Design review: a small binder against a DUF3455 domain-containing protein

The target is a DUF3455 domain-containing protein from the bacterium Kineosporia, and the sequence used here may be only one domain of it. The binder is a minibinder of 87 residues, built mostly from strands. Every structure and every binding outcome below is computed by a model; nothing has been measured in a laboratory.

Target sequence: MKISTRTLRVVVALGLTMTAGLATAGAAQSSAQSSAQSSAQSSAQSSAQSSAQSSAQSSAQSSAEPSAPWSARSPLPAAAQSSARPSSVPANLVPPAGNREVARFRATGVQVYRCTGGAWVFLEPAARLAGFATATHRPVQAVHFRGPSWESLDDGSLVEAASIASSPVEGSIPQLLLRATTTRGDGLFGSVTYVQRLDTTGGVAPVGACADGATQGVAYTAAYRFYAAG

Starting binder sequence: DIRVTAYFVELSDDRYLLTVSIVDEDGDENVIILYLEGDKIVSEIGDGDYEVVSVRFDDDDGEYVVVRLRDKDGDELEIRVKKRKRR

Predicted starting complex, target first:
């Protein structure tokens, strides 16, 4: 008595991570200048801004764009497209000497805005990070949320940081250097001194009027690198 | 024959990130990202083969969430995800 070929399948997921670390530097981005007004806390602005309907942008980027077909059926990684190679970390975003990279991630998520006083005001990021610890190449996962902060899903360590420098990306939230202000725990993030947000796409605040209390997440991607003294 | 990976994480203050990655039979990955306040979907990213139908907590302690998805053929699936403990 099936209505058609419809099948209800229940899968119990326990947060098992595939070693998905596939982030060859296939960091594809689009740039859009962020400038939203706003509303903007500076660190929030430096972490997130959005312009247009992100849903339209994110649809175009995540579903239809040729940006990552090979993860599904692409035959060859595009070595010539390794633009994520230190392809130009702006000089003002380089951590001070004496800091070394301890992890890097690819992030996918949203910059969340809430309508206050008829305008979209940045609330927080919410993103999943997948990457690896640099010294061991061990796959690691993290989550990114208000503070702004990052917390390891593997060991529970956390870092909170504040933006100290930015570099605009047209059509997108800017790239950032952030200095750690608080760390928690002894794990991956517990000794972080600086965070970089690089290769950003999307995330810019919505434009136009809004009803107070409405909340909207605007899709963004980024590369994050984490540093510690030594 | 599909492969599903999901994370359900409380960010703070009754706000959640729920991510679902589905690799279908053709090997194509579809990623769905939900930002929740309580069990209310506030923001959704997911423009692959799946539409989010609903999200709800599946226990009194908030340990599990159930997300219901619909594929392009109209077939639905439910994914029950245990909340990952944050430190």
């Amino acid at each position: 008595m099936k209505i058609s070929t419809r099948t209800l399948r229940v899968v119990v997921a326990l947060g098992l991570t595939m070693t998905a670390g596939l982030a060859t530097a296939g960091a594809a981005q689009s740039s859009a200048q962020s400038s939203a007004q706003s509303s903007a806390q500076s660190s929030a602005q430096s972490s997130a801004q959005s312009s247009a309907q992100s849903s339209a942008q994110s649809s175009a980027q995540s579903s239809a764009e040729p940006s990552a077909p090979w993860s599904a059926r692409s035959p060859l990684p595009a070595a010539a497209q390794s633009s994520a190679r230190p392809s130009s970390v702006p000089a003002n975003l380089v951590p001070p000497a004496g800091n070394r990279e301890v992890a890097r991630f690819r992030a996918t998520g949203v910059q969340v805005y809430r309508c206050t006083g008829g305008a979209w005001v940045f609330l927080e990021p919410a993103a999943r990070l997948a990457g690896f610890a640099t010294a061991t190449h061990r796959p690691v996962q993290a989550v990114h949320f208000r503070g702004p902060s990052w917390e390891s899903l593997d060991d529970g360590s956390l870092v909170e940081a504040a933006s100290i420098a930015s570099s605009p990306v047209e059509g997108s939230i800017p790239q950032l250097l952030l200095r750690a202000t608080t760390t928690r725990g002894d794990g991956l993030f517990g000794s972080v001194t600086y965070v970089q947000r690089l290769d950003t796409t999307g995330g810019v605040a919505p434009v136009g009027a809004c009803a107070d209390g409405a909340t909207q997440g605007v899709a963004y991607t980024a590369a994050y690198r984490f540093y510690a003294a030594g | 024959d599909i492969r599903v990976t999901a994370y359900f994480v409380e960010l703070s203050d009754d706000r959640y990130l729920l991510t679902v990655s589905i690799v279908d039979e053709d090997g194509d990955e579809n990623v769905i990202i939900l930002y929740l306040e309580g069990d209310k979907i506030v923001s959704e990213i997911g423009d692959g083969d799946y539409e989010v139908v609903s999200v709800r907590f599946d226990d009194d302690d908030g340990e599990y969430v159930v997300v219901r998805l619909r594929d392009k053929d109209g077939d639905e699936l439910e994914i029950r995800v245990k909340k990952r403990k944050r430190r």

The site on the target is largely a strand surface with mixed chemistry. Val143, Phe145, Ala126 and Ala127 offer greasy ground, while Glu124, Glu151, Arg114, Arg128 and Arg146 bring charge. In the starting model, the binder's Tyr7, Val9, Leu11 and Leu17 cover the greasy part. Its Arg15 forms a salt bridge with the target's Glu124, its Glu37 pairs with Arg114, and its Tyr35 sits against Val112, Glu124 and Ala126 while hydrogen bonding to Glu124. Each step below edits the best design so far, called the reference, and an edit is carried forward only if the result is predicted to bind better.

The first step changes valine 81 to isoleucine, on the binder's last strand. This variant is predicted to bind the target just like the reference, which stays as it was. Val81 has no consistent target contact, and Ile81 only grazes the target's Ala13. The added bulk probably finds too little surface to matter.

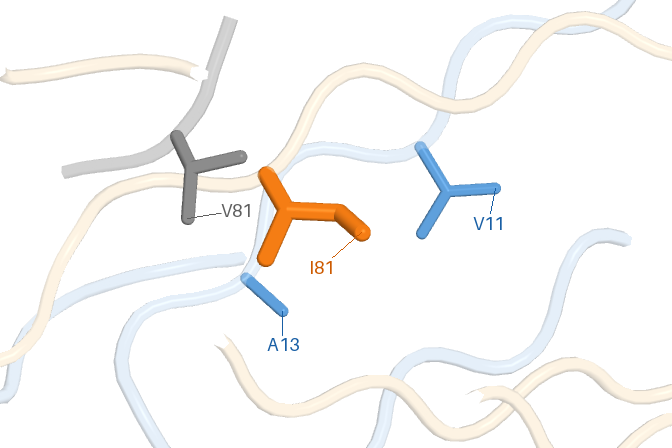
Close-up of valine 81 to isoleucine, with the old side chain in gray, the new one in orange and the target's Val11 and Ala13 in blue. Here and below, any dashes link polar atoms that lie close in one sampled model; only those that persist from model to model count as bonds in the text.

The next step combines valine 4 to tyrosine, threonine 5 to methionine and aspartate 73 to glutamine. It seems that the three edits, when placed in the reference, are inconsequential for predicted binding, and none is kept. Positions 4 and 5 are on the first strand and 73 is in a loop. Only Met5 gains a contact, against the target's Leu16. One greasy contact at the edge is perhaps too little to shift the outcome.

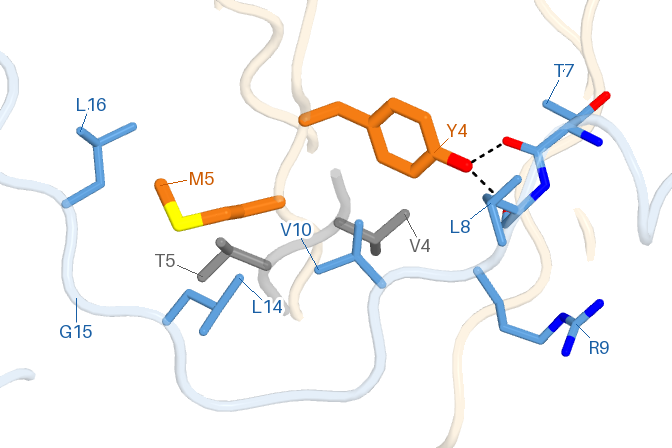
Close-up of valine 4 to tyrosine and threonine 5 to methionine, with the target's Thr7, Leu8, Arg9, Val10, Leu14, Gly15 and Leu16.

Aspartate 28 to glutamine, on the third strand, is assessed next for binding to the target; the variant is predicted to bind as strongly as the reference, which is unchanged. The edit removes a negative charge, but neither side chain has a consistent target contact. The binder is also placed differently in this model, so the contacts do not explain much.

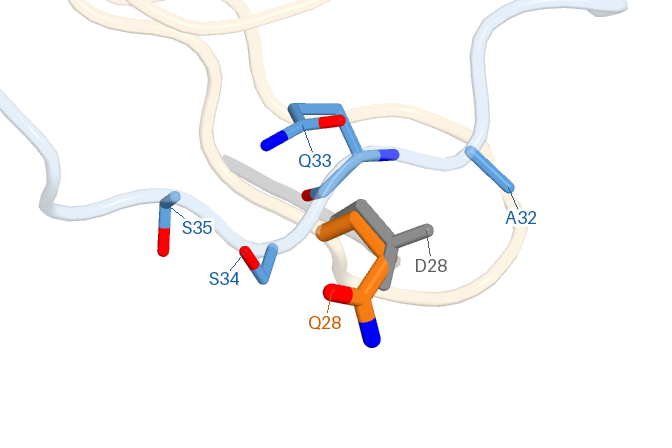
Close-up of aspartate 28 to glutamine, with the old binder laid onto the new pose and the target's Ala32, Gln33, Ser34 and Ser35 drawn.

Valine 31 to glutamate, also on the third strand, comes next. With this edit the binder is predicted to bind the target more tightly, and the variant becomes the reference. Val31 has no consistent partner on the target, whereas Glu31 forms a salt bridge with the target's Arg128. The binder's Ser21 now hydrogen bonds to the same arginine. Opposite charges meeting is the likely reason for the gain.

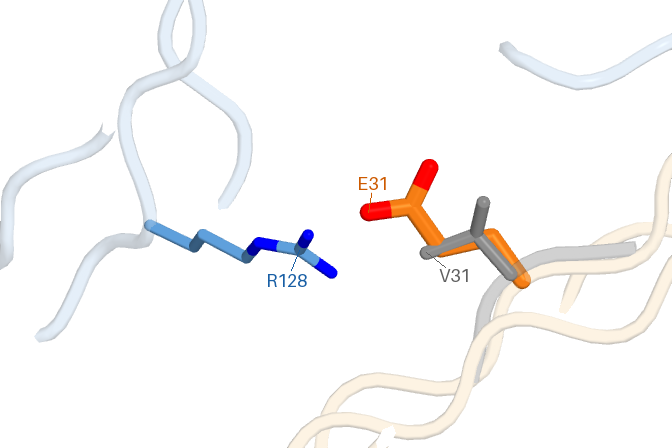
Close-up of valine 31 to glutamate, with the old binder laid onto the new pose and the target's Arg128 drawn.

The following step changes arginine 3 to lysine on the first strand. It seems that this edit, when placed in the reference, is inconsequential for predicted binding, and it is dropped. Neither side chain holds a target contact, and both carry a positive charge, so an unchanged result is unsurprising.

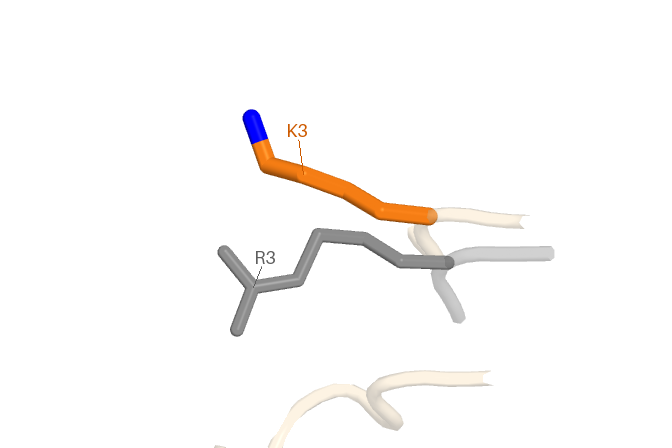
Close-up of arginine 3 to lysine, where no target residue is close enough to be drawn.

Isoleucine 45 to valine, on the fourth strand, is assessed next; the variant is predicted to bind as strongly as the reference, which stays in place. Ile45 rests against the target's Gly109, Val110 and Ala219, while the smaller Val45 keeps only Ala219. Elsewhere, the binder's Ile33 reaches Gly109 and its Asp47 reaches Leu76, but Tyr7 loses Gln141. These gains and losses may roughly cancel.

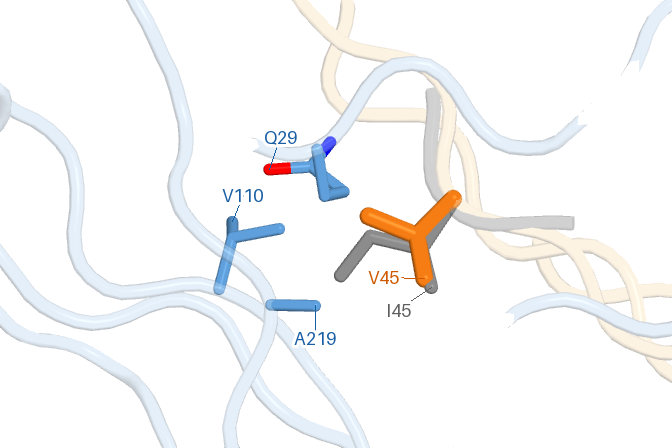
Close-up of isoleucine 45 to valine, with the old binder laid onto the new pose and the target's Gln29, Val110 and Ala219 drawn.

Aspartate 47 to glutamine, on the same strand, follows. The edited binder is predicted to bind the target just like the reference, so the edit is not kept. Asp47 sits against the target's Ser54, and Gln47 moves to Leu76. Nearby, the binder's Glu44 gains a salt bridge with Arg73 and backbone pairing with Ser74. The contacts alone would suggest some benefit, and they do not explain its absence.

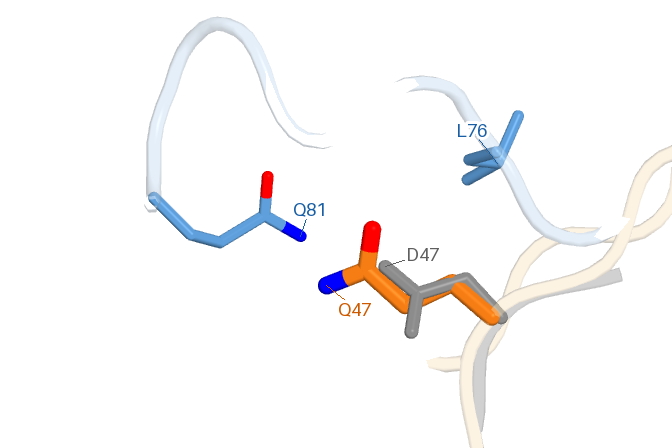
Close-up of aspartate 47 to glutamine, with the old binder laid onto the new pose and the target's Leu76 and Gln81 drawn.

The next step makes three edits near the start of the last strand: aspartate 73 to histidine, aspartate 75 to tyrosine and glutamate 76 to tryptophan. It seems that together, when placed in the reference, they are unfavorable to predicted binding, and the reference stands. Asp75 and Glu76 only graze the target, near Arg6, Thr7 and Leu8. Tyr75 merely brushes Ala32, and neither His73 nor Trp76 holds a contact. Losing two negative charges near Arg6 may contribute, but the edits come together and the binder's placement changes, so no single one can be blamed.

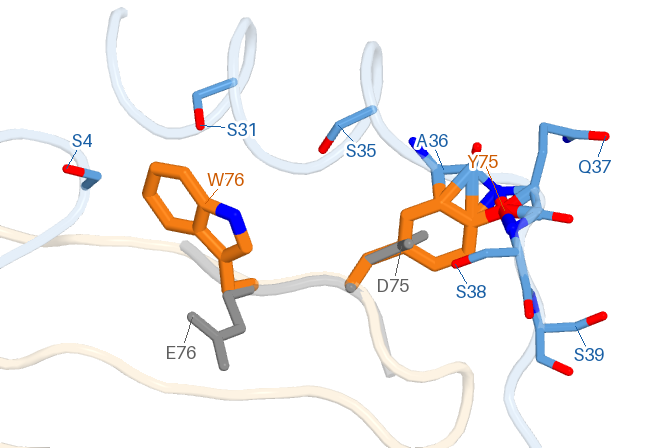
Close-up of aspartate 75 to tyrosine and glutamate 76 to tryptophan, with the old binder laid onto the new pose and the target's Ser4, Ser31, Ser35, Ala36, Gln37, Ser38 and Ser39 drawn.

Glutamate 29 to asparagine, on the third strand, is assessed next for binding; the variant is predicted to bind as strongly as the reference, which does not change. Neither side chain touches the target consistently. Small contacts appear elsewhere, from the binder's Val4 to Val10, Ile45 to Leu76 and Glu76 to Thr5, evidently without a predicted benefit.

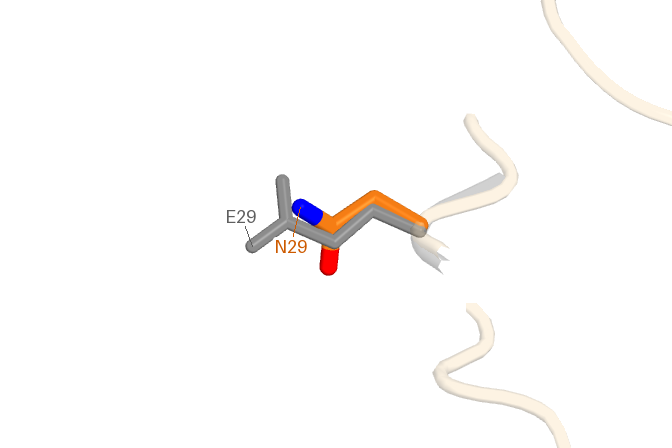
Close-up of glutamate 29 to asparagine, with the old binder laid onto the new pose and no target residue close enough to be drawn.

Next come arginine 15 to asparagine, glutamate 44 to aspartate and isoleucine 79 to leucine, made together. The triple variant is predicted to bind the target just like the reference, and it is set aside. Arg15 has a salt bridge with the target's Glu124 but also lies near Arg114 and Arg146, which share its charge. Asn15 only grazes Glu124 and Arg146. Asp44 forms a salt bridge with Arg73, and residue 79 brushes Val11 either way. The new charge pair may offset the lost one, though the edits are not separated.

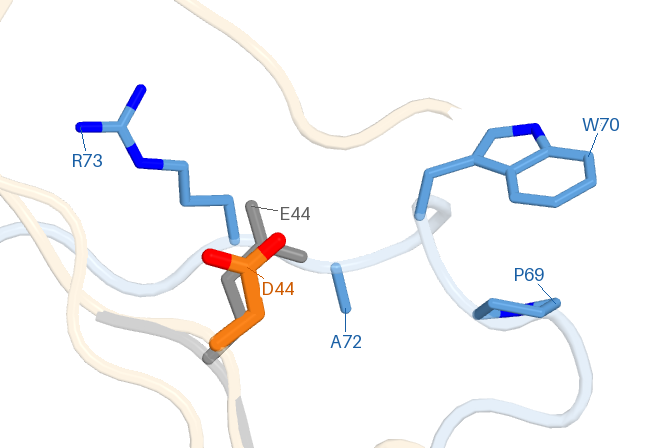
Close-up of glutamate 44 to aspartate, with the old binder laid onto the new pose and the target's Pro69, Trp70, Ala72 and Arg73 drawn.

The next step joins tyrosine 35 to glutamate, serine 54 to threonine and glutamate 76 to aspartate. It seems that this set, when placed in the reference, is strongly unfavorable to predicted binding, and the reference is kept. Tyr35 lies against the target's Val110, Val112, Glu124 and Ala126 and hydrogen bonds to Glu124. Glu35 keeps only Ala126 and brings a negative charge close to Glu124. That repulsion, with the lost aromatic surface, is a likely cause. The binder's Ser21 also loses Arg128 and its Val42 loses Thr215, and the other two edits cannot be fully cleared.

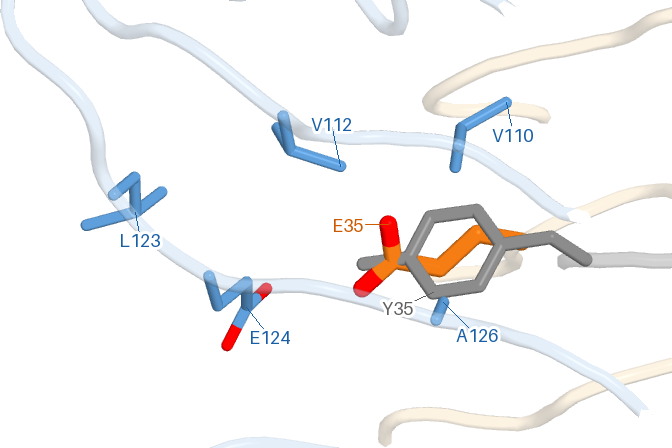
Close-up of tyrosine 35 to glutamate, with the target's Val110, Val112, Leu123, Glu124 and Ala126.

Tyrosine 35 to leucine is then made along with glutamate 51 to tyrosine and glutamate 76 to methionine. This variant is assessed as binding less strongly than the reference, again a prediction, and the reference remains. Leu35 retains only Val112 and cannot hydrogen bond through its side chain to Glu124. Tyr51 gains a hydrogen bond to Arg73, and Met76 pairs through its backbone with Thr7 and Arg9, yet these do not rescue the design. The loss of tyrosine's polar group and ring plausibly matters, although the edits are mixed.

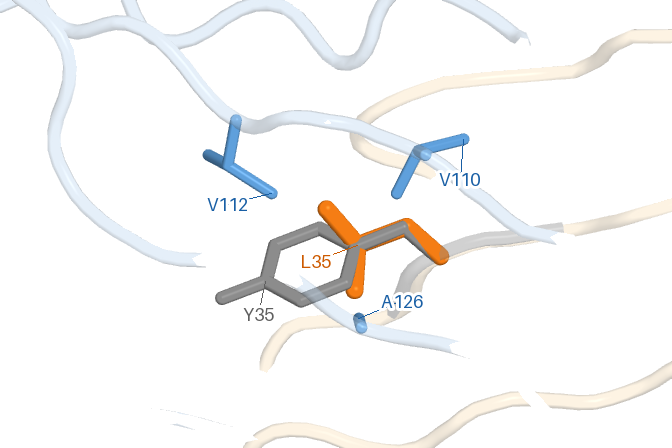
Close-up of tyrosine 35 to leucine, with the old binder laid onto the new pose and the target's Val110, Val112 and Ala126 drawn.

Threonine 5 to lysine, serine 21 to glutamine and aspartate 47 to glutamate form the next step. The combination is predicted to bind the target more tightly, and all three edits enter the reference. Lys5 only grazes the target's Leu16. Gln21 exchanges Ser21's hydrogen bond to Arg128 for one to Gln141, and Glu47 leaves Ser54 for Leu76. The binder's Tyr50 also gains a backbone hydrogen bond to Arg73, and Glu76 pairs backbone to backbone with Arg9. Gln21's longer polar side chain may help, but credit cannot be divided among the edits.

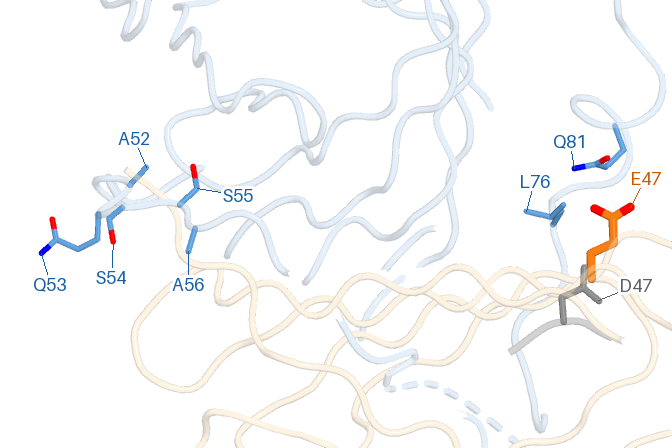
Close-up of aspartate 47 to glutamate, with the target's Ala52, Gln53, Ser54, Ser55, Ala56, Leu76 and Gln81.

The next step changes aspartate 1 to methionine, at the binder's loose front end. It seems that this edit, when placed in the reference, is inconsequential for predicted binding, and it is not carried forward. Asp1 rests against the target's Thr19, and Met1 has no consistent contact. The lost contact is probably a minor one, though the binder's placement also differs.

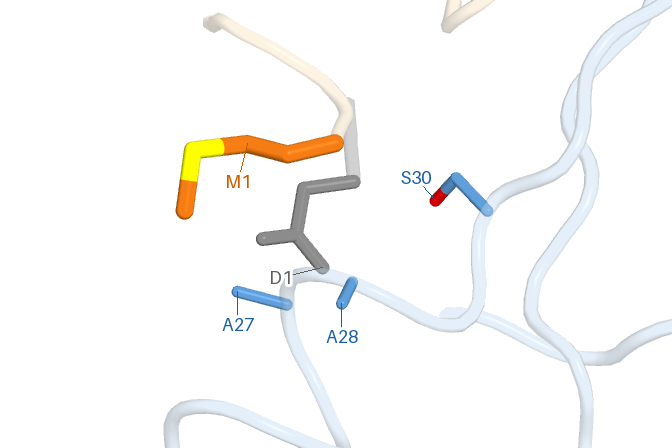
Close-up of aspartate 1 to methionine, with the old binder laid onto the new pose and the target's Ala27, Ala28 and Ser30 drawn.

Aspartate 1 to methionine returns in the next step, now with glycine 46 to lysine and valine 81 to threonine. The variant is predicted to bind more strongly than the reference and replaces it. None of the three new side chains holds a consistent target contact. The changes lie elsewhere: the binder's Ser12 hydrogen bonds to Glu124, Arg15 sits against Glu124 and Gln21 reaches Trp70, while contacts from Glu44, Glu47 and Tyr50 are lost. The contacts do not show how the edits bring this about.

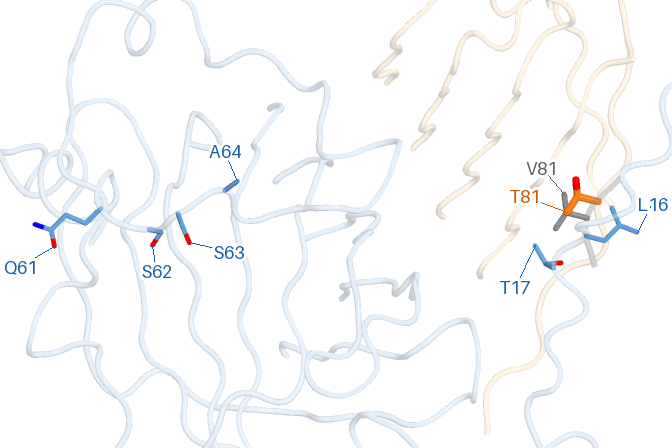
Close-up of valine 81 to threonine, with the target's Leu16, Thr17, Gln61, Ser62, Ser63 and Ala64.

That last variant is the overall best, and it is predicted to bind far better than the starting design.

Final binder sequence: MIRVKAYFVELSDDRYLLTVQIVDEDGDENEIILYLEGDKIVSEIKEGDYEVVSVRFDDDDGEYVVVRLRDKDGDELEIRTKKRKRR

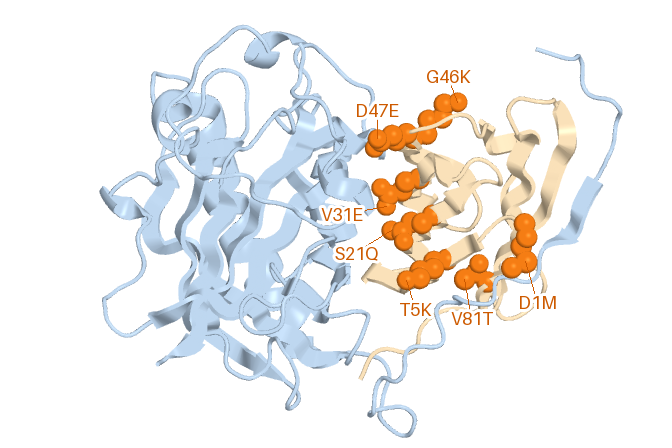
The whole final complex, with the target in pale blue, the binder in pale orange and the side chains that differ from the start as orange spheres.

What does this target want from a binder? The predictions favor a greasy patch at Tyr7, Val9, Leu11 and Leu17, set against the target's Ala126, Ala127, Val143 and Phe145. Those four positions are never edited, so their importance is inferred from contacts alone. Position 31 gives the clearest lesson: a negative side chain facing Arg128 is favored over valine, in an edit made alone. Position 35 appears to need tyrosine, which offers both a ring and a polar group beside Glu124. Glutamate and leucine there both accompany weaker predictions, though always with other edits.

A polar side chain suits position 21, near Gln141 and Trp70, and glutamine is present in the best design, but its own share is unproven. Arg15 pairs with Glu124, yet its replacement in a mixed step costs nothing overall, so it is better treated as useful than as essential. At position 45, isoleucine and valine are predicted to do equally well. At position 76, the backbone pairs with the target's Thr7 and Arg9 in the final model; tryptophan, aspartate and methionine there all appear in weaker combinations, which is a reason for caution rather than proof. Single edits at 3, 28 and 29, which lack steady contacts, change little. Above all, the predictions advise against placing negative charge beside Glu124, and against counting a new contact at the rim as a gain in itself.